Mutating a minibinder against an IraD/Gp25-like protein

The starting design is a 94-residue minibinder that lays its first two helices against an IraD/Gp25-like domain-containing protein from Gammaproteobacteria.

The target sequence is: MAAGMNESNGAMITGLAELKQRIQRCLRTRKGTLPLRPLFGSNLPELIDAKMTPGFDVDVYAEVAATLAEPANEFRDEFTLHRSYLEIDGHNTVITLEGEYLISGEPVTLEGVRPWA

The starting binder is: SRRGIEPFVENLAEVVILKVERGKFDEEMFVRVVEQLINLLKELRAIGLSEKFREKLKEFLKQFKEALKKLKPGSESEKALKKGIEEIEKALAQ

Computed backbone of the complex, before any changes:
């Protein structure tokens, strides 16, 4: 389940932290801005001005799911998203990702993902 | 792999249903989500559905048909959802 709970070695803790950082970086990268990797990134940067509109939470969930499913982002063999939770605190948006870490086959929760700087 | 694709199909299908149920959505974003779902469905058809997911997809089909009734006739949202329904039907026909 969660990295570092008991006998989990430091490699798993490092692996999940590295995955979270990579997901966060990918979500922050506007799709189409990397000339050599035009499909890398997400459309989340387009959503920043819509935070207080109805359906913002659903739009964020959709884009996170699409980003993790995009082969060019290279997460499909590492993590499967089951649910995301959105917390809006002023200009800060924090996302919790609940899913399966496919390398270990265990359910994991990635907290504190900040998709906008 | 099929293990990695079926959950994402489920995720996007749920988003489509929620957007229609809430009734206020950006049409361009809706179309984009449906197109992403269609691409995943085509990929899943090439690999093959699990029997467990086939039943889930049947339920999504029913929900999509009900959602279609709520969309403005002739809209881009309606056209996209019709294509999504067709892709689900193709996947179930295998």
């Amino acid at each position: 389940m969660a990295a570092g709970m008991n006998e989990s070695n430091g490699a798993m803790i490092t692996g999940l932290a590295e995955l979270k950082q990579r997901i966060q970086r990918c979500l922050r990268t506007r799709k189409g801005t990397l000339p050599l990797r035009p499909l890398f990134g997400s459309n989340l940067p387009e959503l920043i001005d819509a935070k207080m509109t109805p359906g913002f939470d659903v739009d964020v969930y959709a884009e996170v799911a699409a980003t993790l499913a995009e082969p060019a982002n290279e997460f499909r063999d590492e993590f499967t998203l089951h649910r995301s939770y959105l917390e809006i605190d002023g200009h800060n948006t924090v996302i919790t990702l609940e899913g399966e870490y496919l390398i270990s086959g265990e359910p994991v929760t990635l907290e504190g993902v900040r998709p906008w700087a | 792999s099929r293990r990695g694709i079926e959950p994402f199909v489920e995720n996007l299908a749920e988003v489509v249903i929620l957007k229609v149920e809430r009734g206020k959505f950006d049409e361009e974003m809706f179309v984009r989500v449906v197109e992403q779902l269609i691409n995943l469905l085509k990929e899943l058809r090439a690999i093959g559905l699990s029997e467990k997911f086939r039943e889930k997809l049947k339920e999504f089909l029913k929900q999509f048909k009900e959602a279609l009734k709520k969309l403005k006739p002739g809209s881009e949202s309606e056209k996209a959802l019709k294509k999504g329904i067709e892709e689900i039907e193709k996947a179930l026909a295998q």

On the binder's first helix, F8 rests against target L68, A69 and T80, N11 hydrogen-bonds to target Y61 and the L81 backbone, and V15 and L18 cover target V58, Y61 and A62. On the second, Q36 and L40 meet target A66 and A69. Salt bridges border this patch. All structures and changes in binding described here are computed, with nothing measured at the bench. Mutations always refer to the binder.

What does V15->I do? It scores level with the starting design, which is kept. Either side chain sits against target Y61 and A62, so the extra carbon appears to fit without adding much.

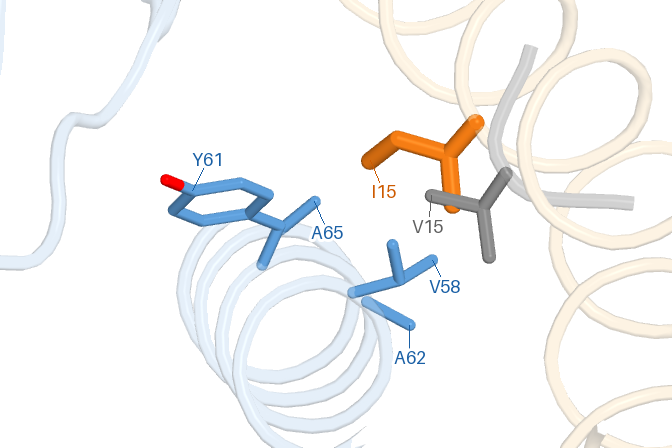
V15->I is shown with the old side chain gray, the new one orange, and target V58, Y61, A62 and A65 blue. These views use one predicted model apiece and draw its polar contacts as dashes; the description keeps to bonds found in a majority of the models.

How does N11->R + M29->W + L37->M + L68->A fare? It scores below the start and is dropped. Binder N11 had been hydrogen-bonding to the target, while M29 only grazed it and L37 and L68 had no stable contact. The variant cannot be placed reliably, so no single mutation can be blamed.

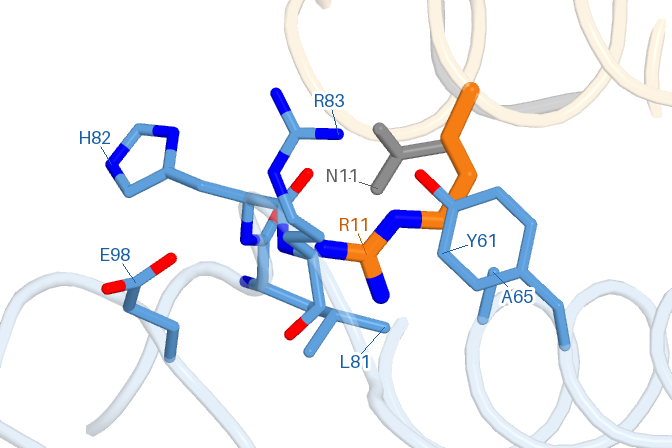
N11->R is overlaid on the earlier pose beside target Y61, A65, L81, H82, R83 and E98.

What follows from K19->M? The variant scores above the start and becomes the best design so far. This first-helix position trades a salt bridge with target D59 for packing against V58 and A62. Covering those nonpolar side chains is plausibly worth more than a charge pair that competes with water.

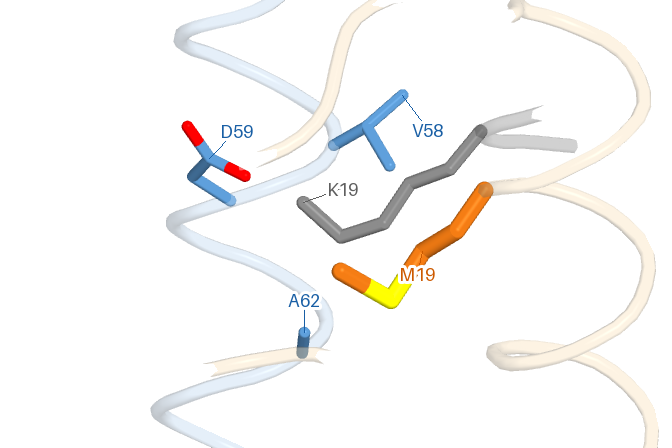
K19->M is shown with target V58, D59 and A62.

What about N11->D + L18->V + M19->H + L40->Y? This set scores far below the best design so far and is discarded. It alters a hydrogen bond partner of the target H82 backbone, residues covering target V58, and a leucine near target A69 and R76. With no dependable pose, their effects cannot be separated.

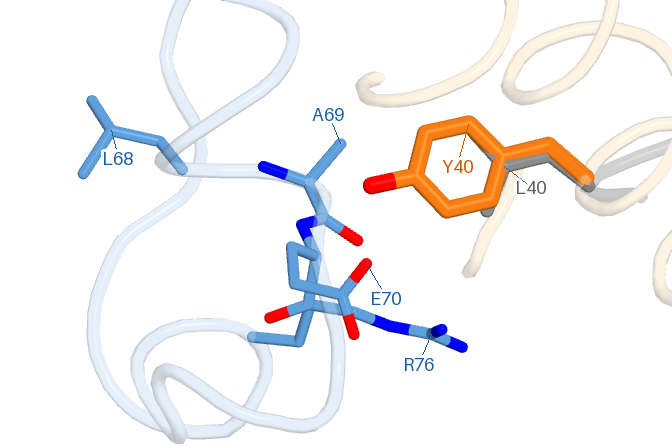
L40->Y is overlaid on the earlier pose beside target L68, A69, E70 and R76.

What does L40->A do alone? It scores far below the best design so far, so leucine stays. L40 only brushes target A69 and R76, yet alanine leaves the binder's placement uncertain. Such light contacts do not explain the loss, though leucine may help support the binder's own helices.

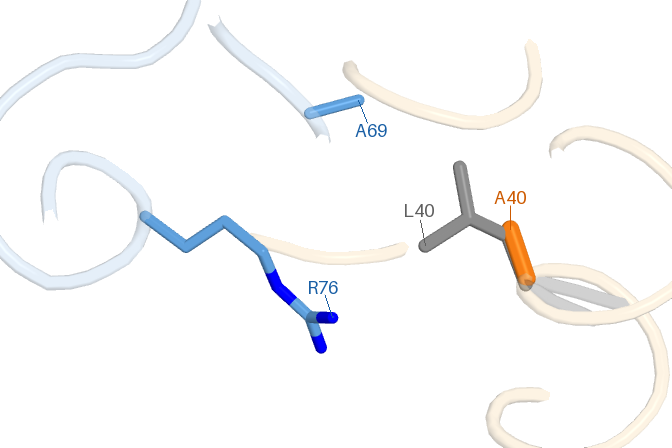
L40->A is overlaid on the earlier pose beside target A69 and R76.

How does F8->L compare? It scores below the best design so far and is set aside. The phenyl ring spans target L68, A69, R76 and T80, whereas leucine reaches only T80. In this background, the smaller side chain probably leaves too much of that surface uncovered.

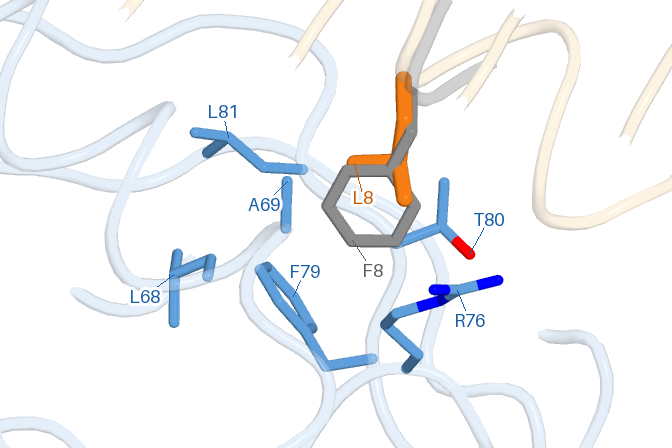
F8->L is shown with target L68, A69, R76, F79, T80 and L81.

What happens with M29->L, on the second helix? It scores above the best design so far and is carried forward. Methionine lies against target L47, A62 and E63, while leucine settles on D59 and A62. A less flexible hydrophobic side chain may fit this part of the target helix more snugly.

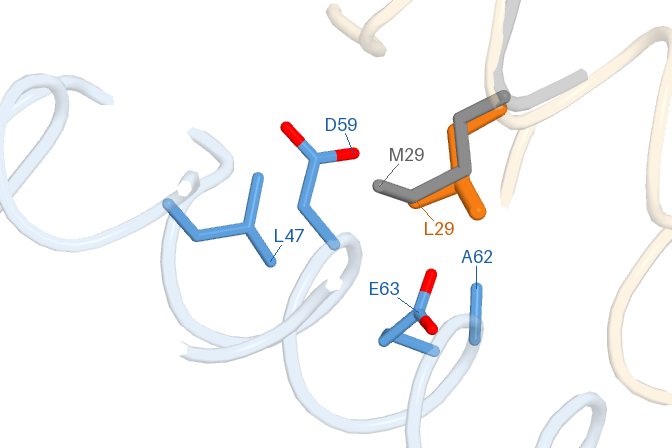
M29->L is shown with target L47, D59, A62 and E63.

Where does L12->A land? It scores above the best design so far and is adopted. This first-helix position loses its contact with target A65 and gains no steady replacement, so the contacts do not account for the improvement.

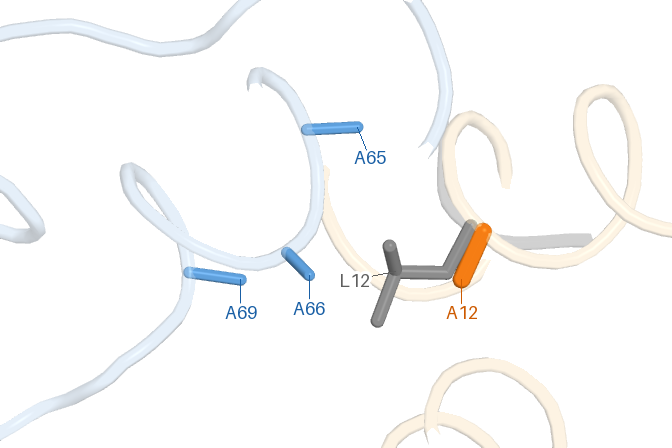
L12->A is shown with target A65, A66 and A69.

What comes of F8->L + N11->T + A12->L + Q36->Y? Together they score above the best design so far, and all are kept. Where glutamine met only target A66, Y36 lies across A66, A69 and E70 and hydrogen-bonds to E70. Binder T11 packs against target Y61 and L81, retaining the bond to the L81 backbone. Binder L12 regains target A65, and L8 touches just A69. Tyrosine's broad ring suits a flat, alanine-rich surface, but this trial cannot assign it the credit. Leucine at 8 and at 12 each did less well in single comparisons, so context may matter, or the other mutations may outweigh them.

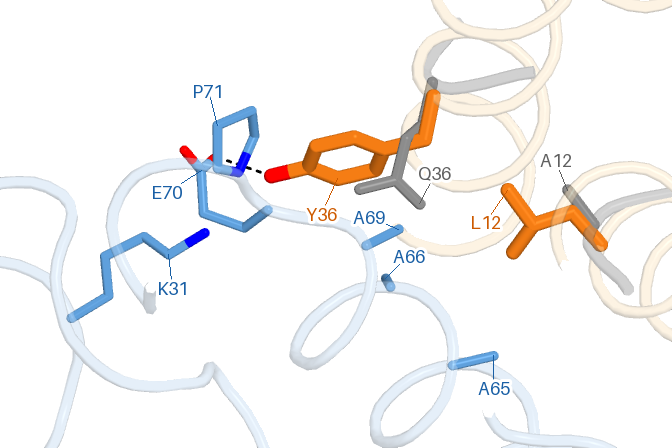
Q36->Y and A12->L are shown with target K31, A65, A66, A69, E70 and P71.

What is the effect of L29->A? The result scores far below the best design so far, and leucine remains. L29 covers target D59, A62 and E63, none of which alanine holds steadily. The position apparently needs enough bulk to reach the target helix.

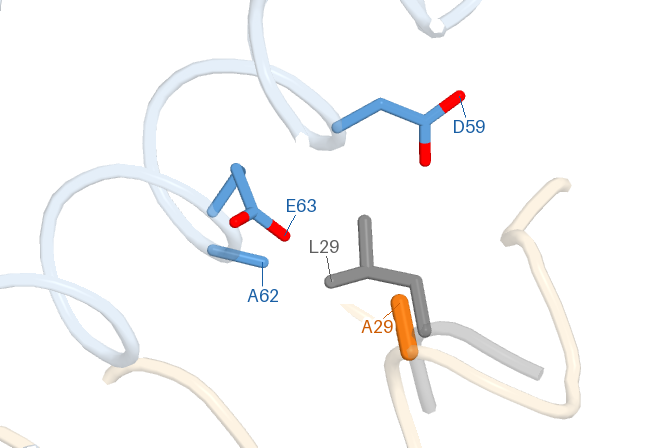
L29->A is shown with target D59, A62 and E63.

How does T11->Q turn out? Glutamine scores far below threonine and is rejected. It touches target A65 and L81 but gives up the Y61 packing and the L81 backbone bond, and binder L18 also loses target Y61. The longer side chain may disturb how the first helix sits.

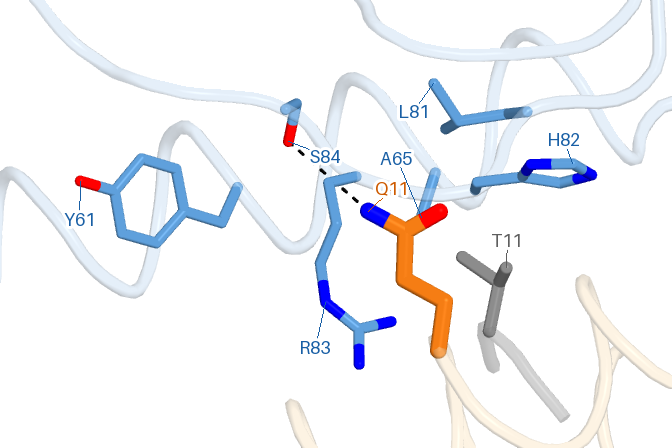
T11->Q is shown with target Y61, A65, L81, H82, R83 and S84.

And T11->A? It scores about even with the best design so far, which keeps threonine. Alanine only skims target Y61, L81 and H82, while binder R3, G4 and P7 pick up contacts. Threonine's hydrogen bond thus looks dispensable, suggesting that glutamine's trouble is one of fit.

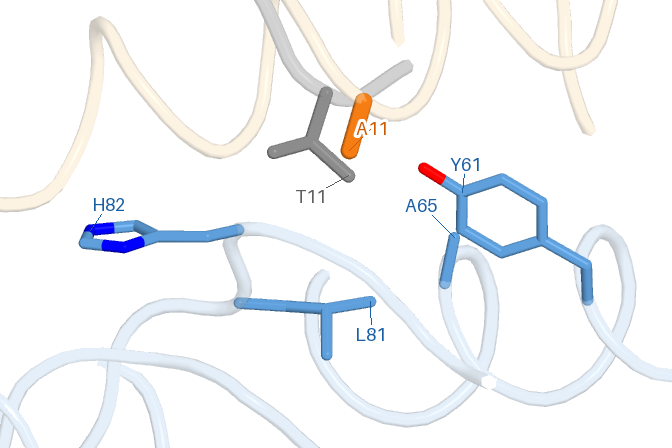
T11->A is shown with target Y61, A65, L81 and H82.

What does D26->E do in the loop between these helices? It scores about the same and is not retained. Aspartate makes marginal contact with target L47 and D59, and glutamate puts its negative charge near D59, offering no new attraction.

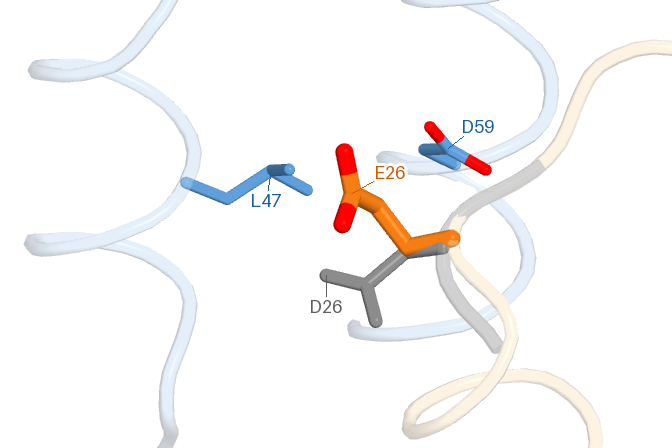
D26->E is shown with target L47 and D59.

How does G4->S + L8->W + T11->H + R32->N compare? It scores on a par with the best design so far, which stands. W8 spreads well beyond leucine's contact with target A69 and hydrogen-bonds to the backbone of R76 and F79. Binder S4 bonds to target D77, and H11 to the target H82 backbone. However, the salt bridge from R32 to target E63 goes, and binder V15 and L18 leave target Y61. Gains and losses may cancel.

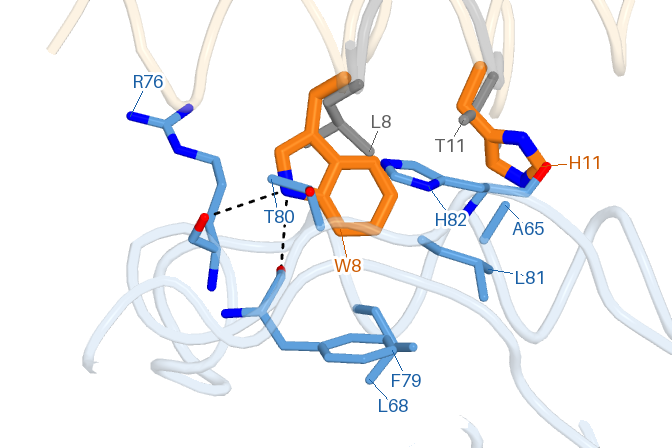
L8->W and T11->H are shown with target A65, L68, R76, F79, T80, L81 and H82.

What about R3->H, at the start of the first helix? Histidine scores level with arginine, which stays. A hydrogen bond replaces the salt bridge to target E100, so either polar contact seems adequate.

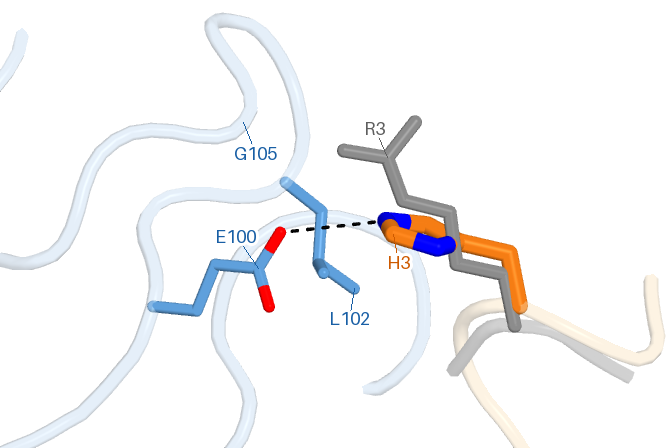
R3->H is shown with target E100, L102 and G105.

Where does M19->L fall? It scores neither above nor below the best design so far, and methionine is kept. Both cover target V58 and A62, consistent with nonpolar character mattering more here than exact shape.

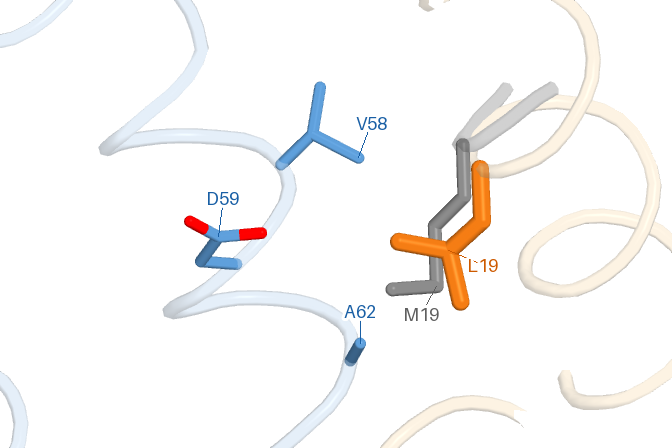
M19->L is shown with target V58, D59 and A62.

What results from L40->W? The two designs score alike, so leucine stays. Tryptophan goes beyond leucine's light touch on target R76, packing against P71 and R76 and bonding to the A69 backbone. Binder E43 loses its salt bridge to target R76, which may offset the gain.

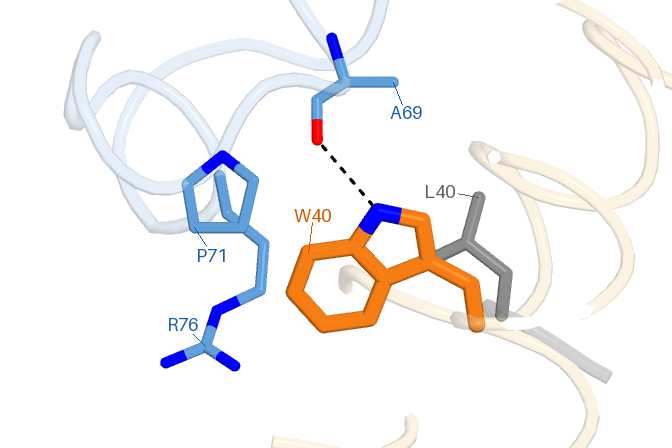
L40->W is shown with target A69, P71 and R76.

How does L12->I fare? It scores below the best design so far and is dropped. Both isomers touch target A65, so the contacts give no clear reason. Isoleucine branches next to the backbone, which may suit the helix less well.

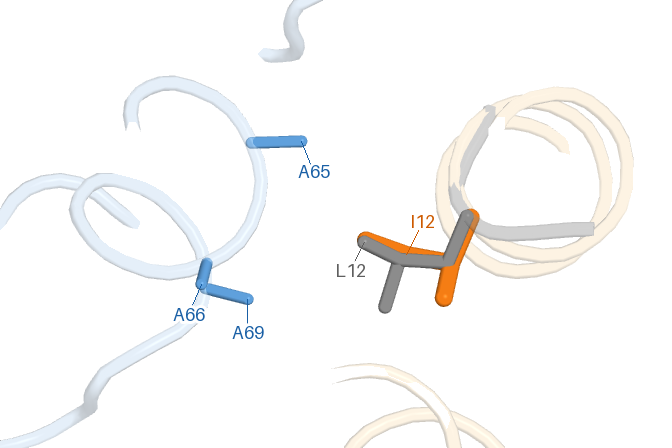
L12->I is shown with target A65, A66 and A69.

The best design overall carries F8->L + N11->T + K19->M + M29->L + Q36->Y. It scores far above the start, and its interface is predicted with confidence.

Its sequence is: SRRGIEPLVETLAEVVILMVERGKFDEELFVRVVEYLINLLKELRAIGLSEKFREKLKEFLKQFKEALKKLKPGSESEKALKKGIEEIEKALAQ

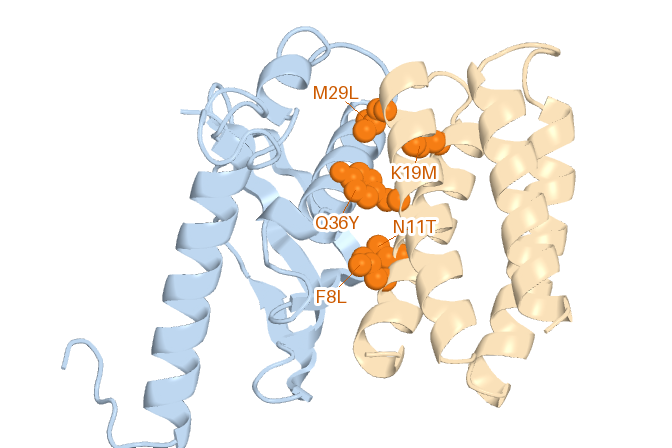
The final complex shows the target in pale blue and the binder in pale orange, with side chains that differ from the start as orange spheres.

The predictions favor a binder that covers the target helix from V58 to E70 with mostly nonpolar side chains. The clearest preferences are methionine or leucine at binder position 19 and leucine at 29, both meeting target A62, with valine or isoleucine at 15 alongside. Tyrosine at 36 and threonine at 11 are favored as part of a combination, and alanine also serves at 11. Around the edge, binder R3, R22, R32 and E43 pair with target E100, D57, E63 and R76.

The predictions argue against alanine at binder position 29 or 40, glutamine at 11 and isoleucine at 12, and against shrinking F8 to leucine on its own. Tryptophan at 40, or at 8 within a combination, is tolerated, but its added contacts come with losses elsewhere and no gain in predicted binding.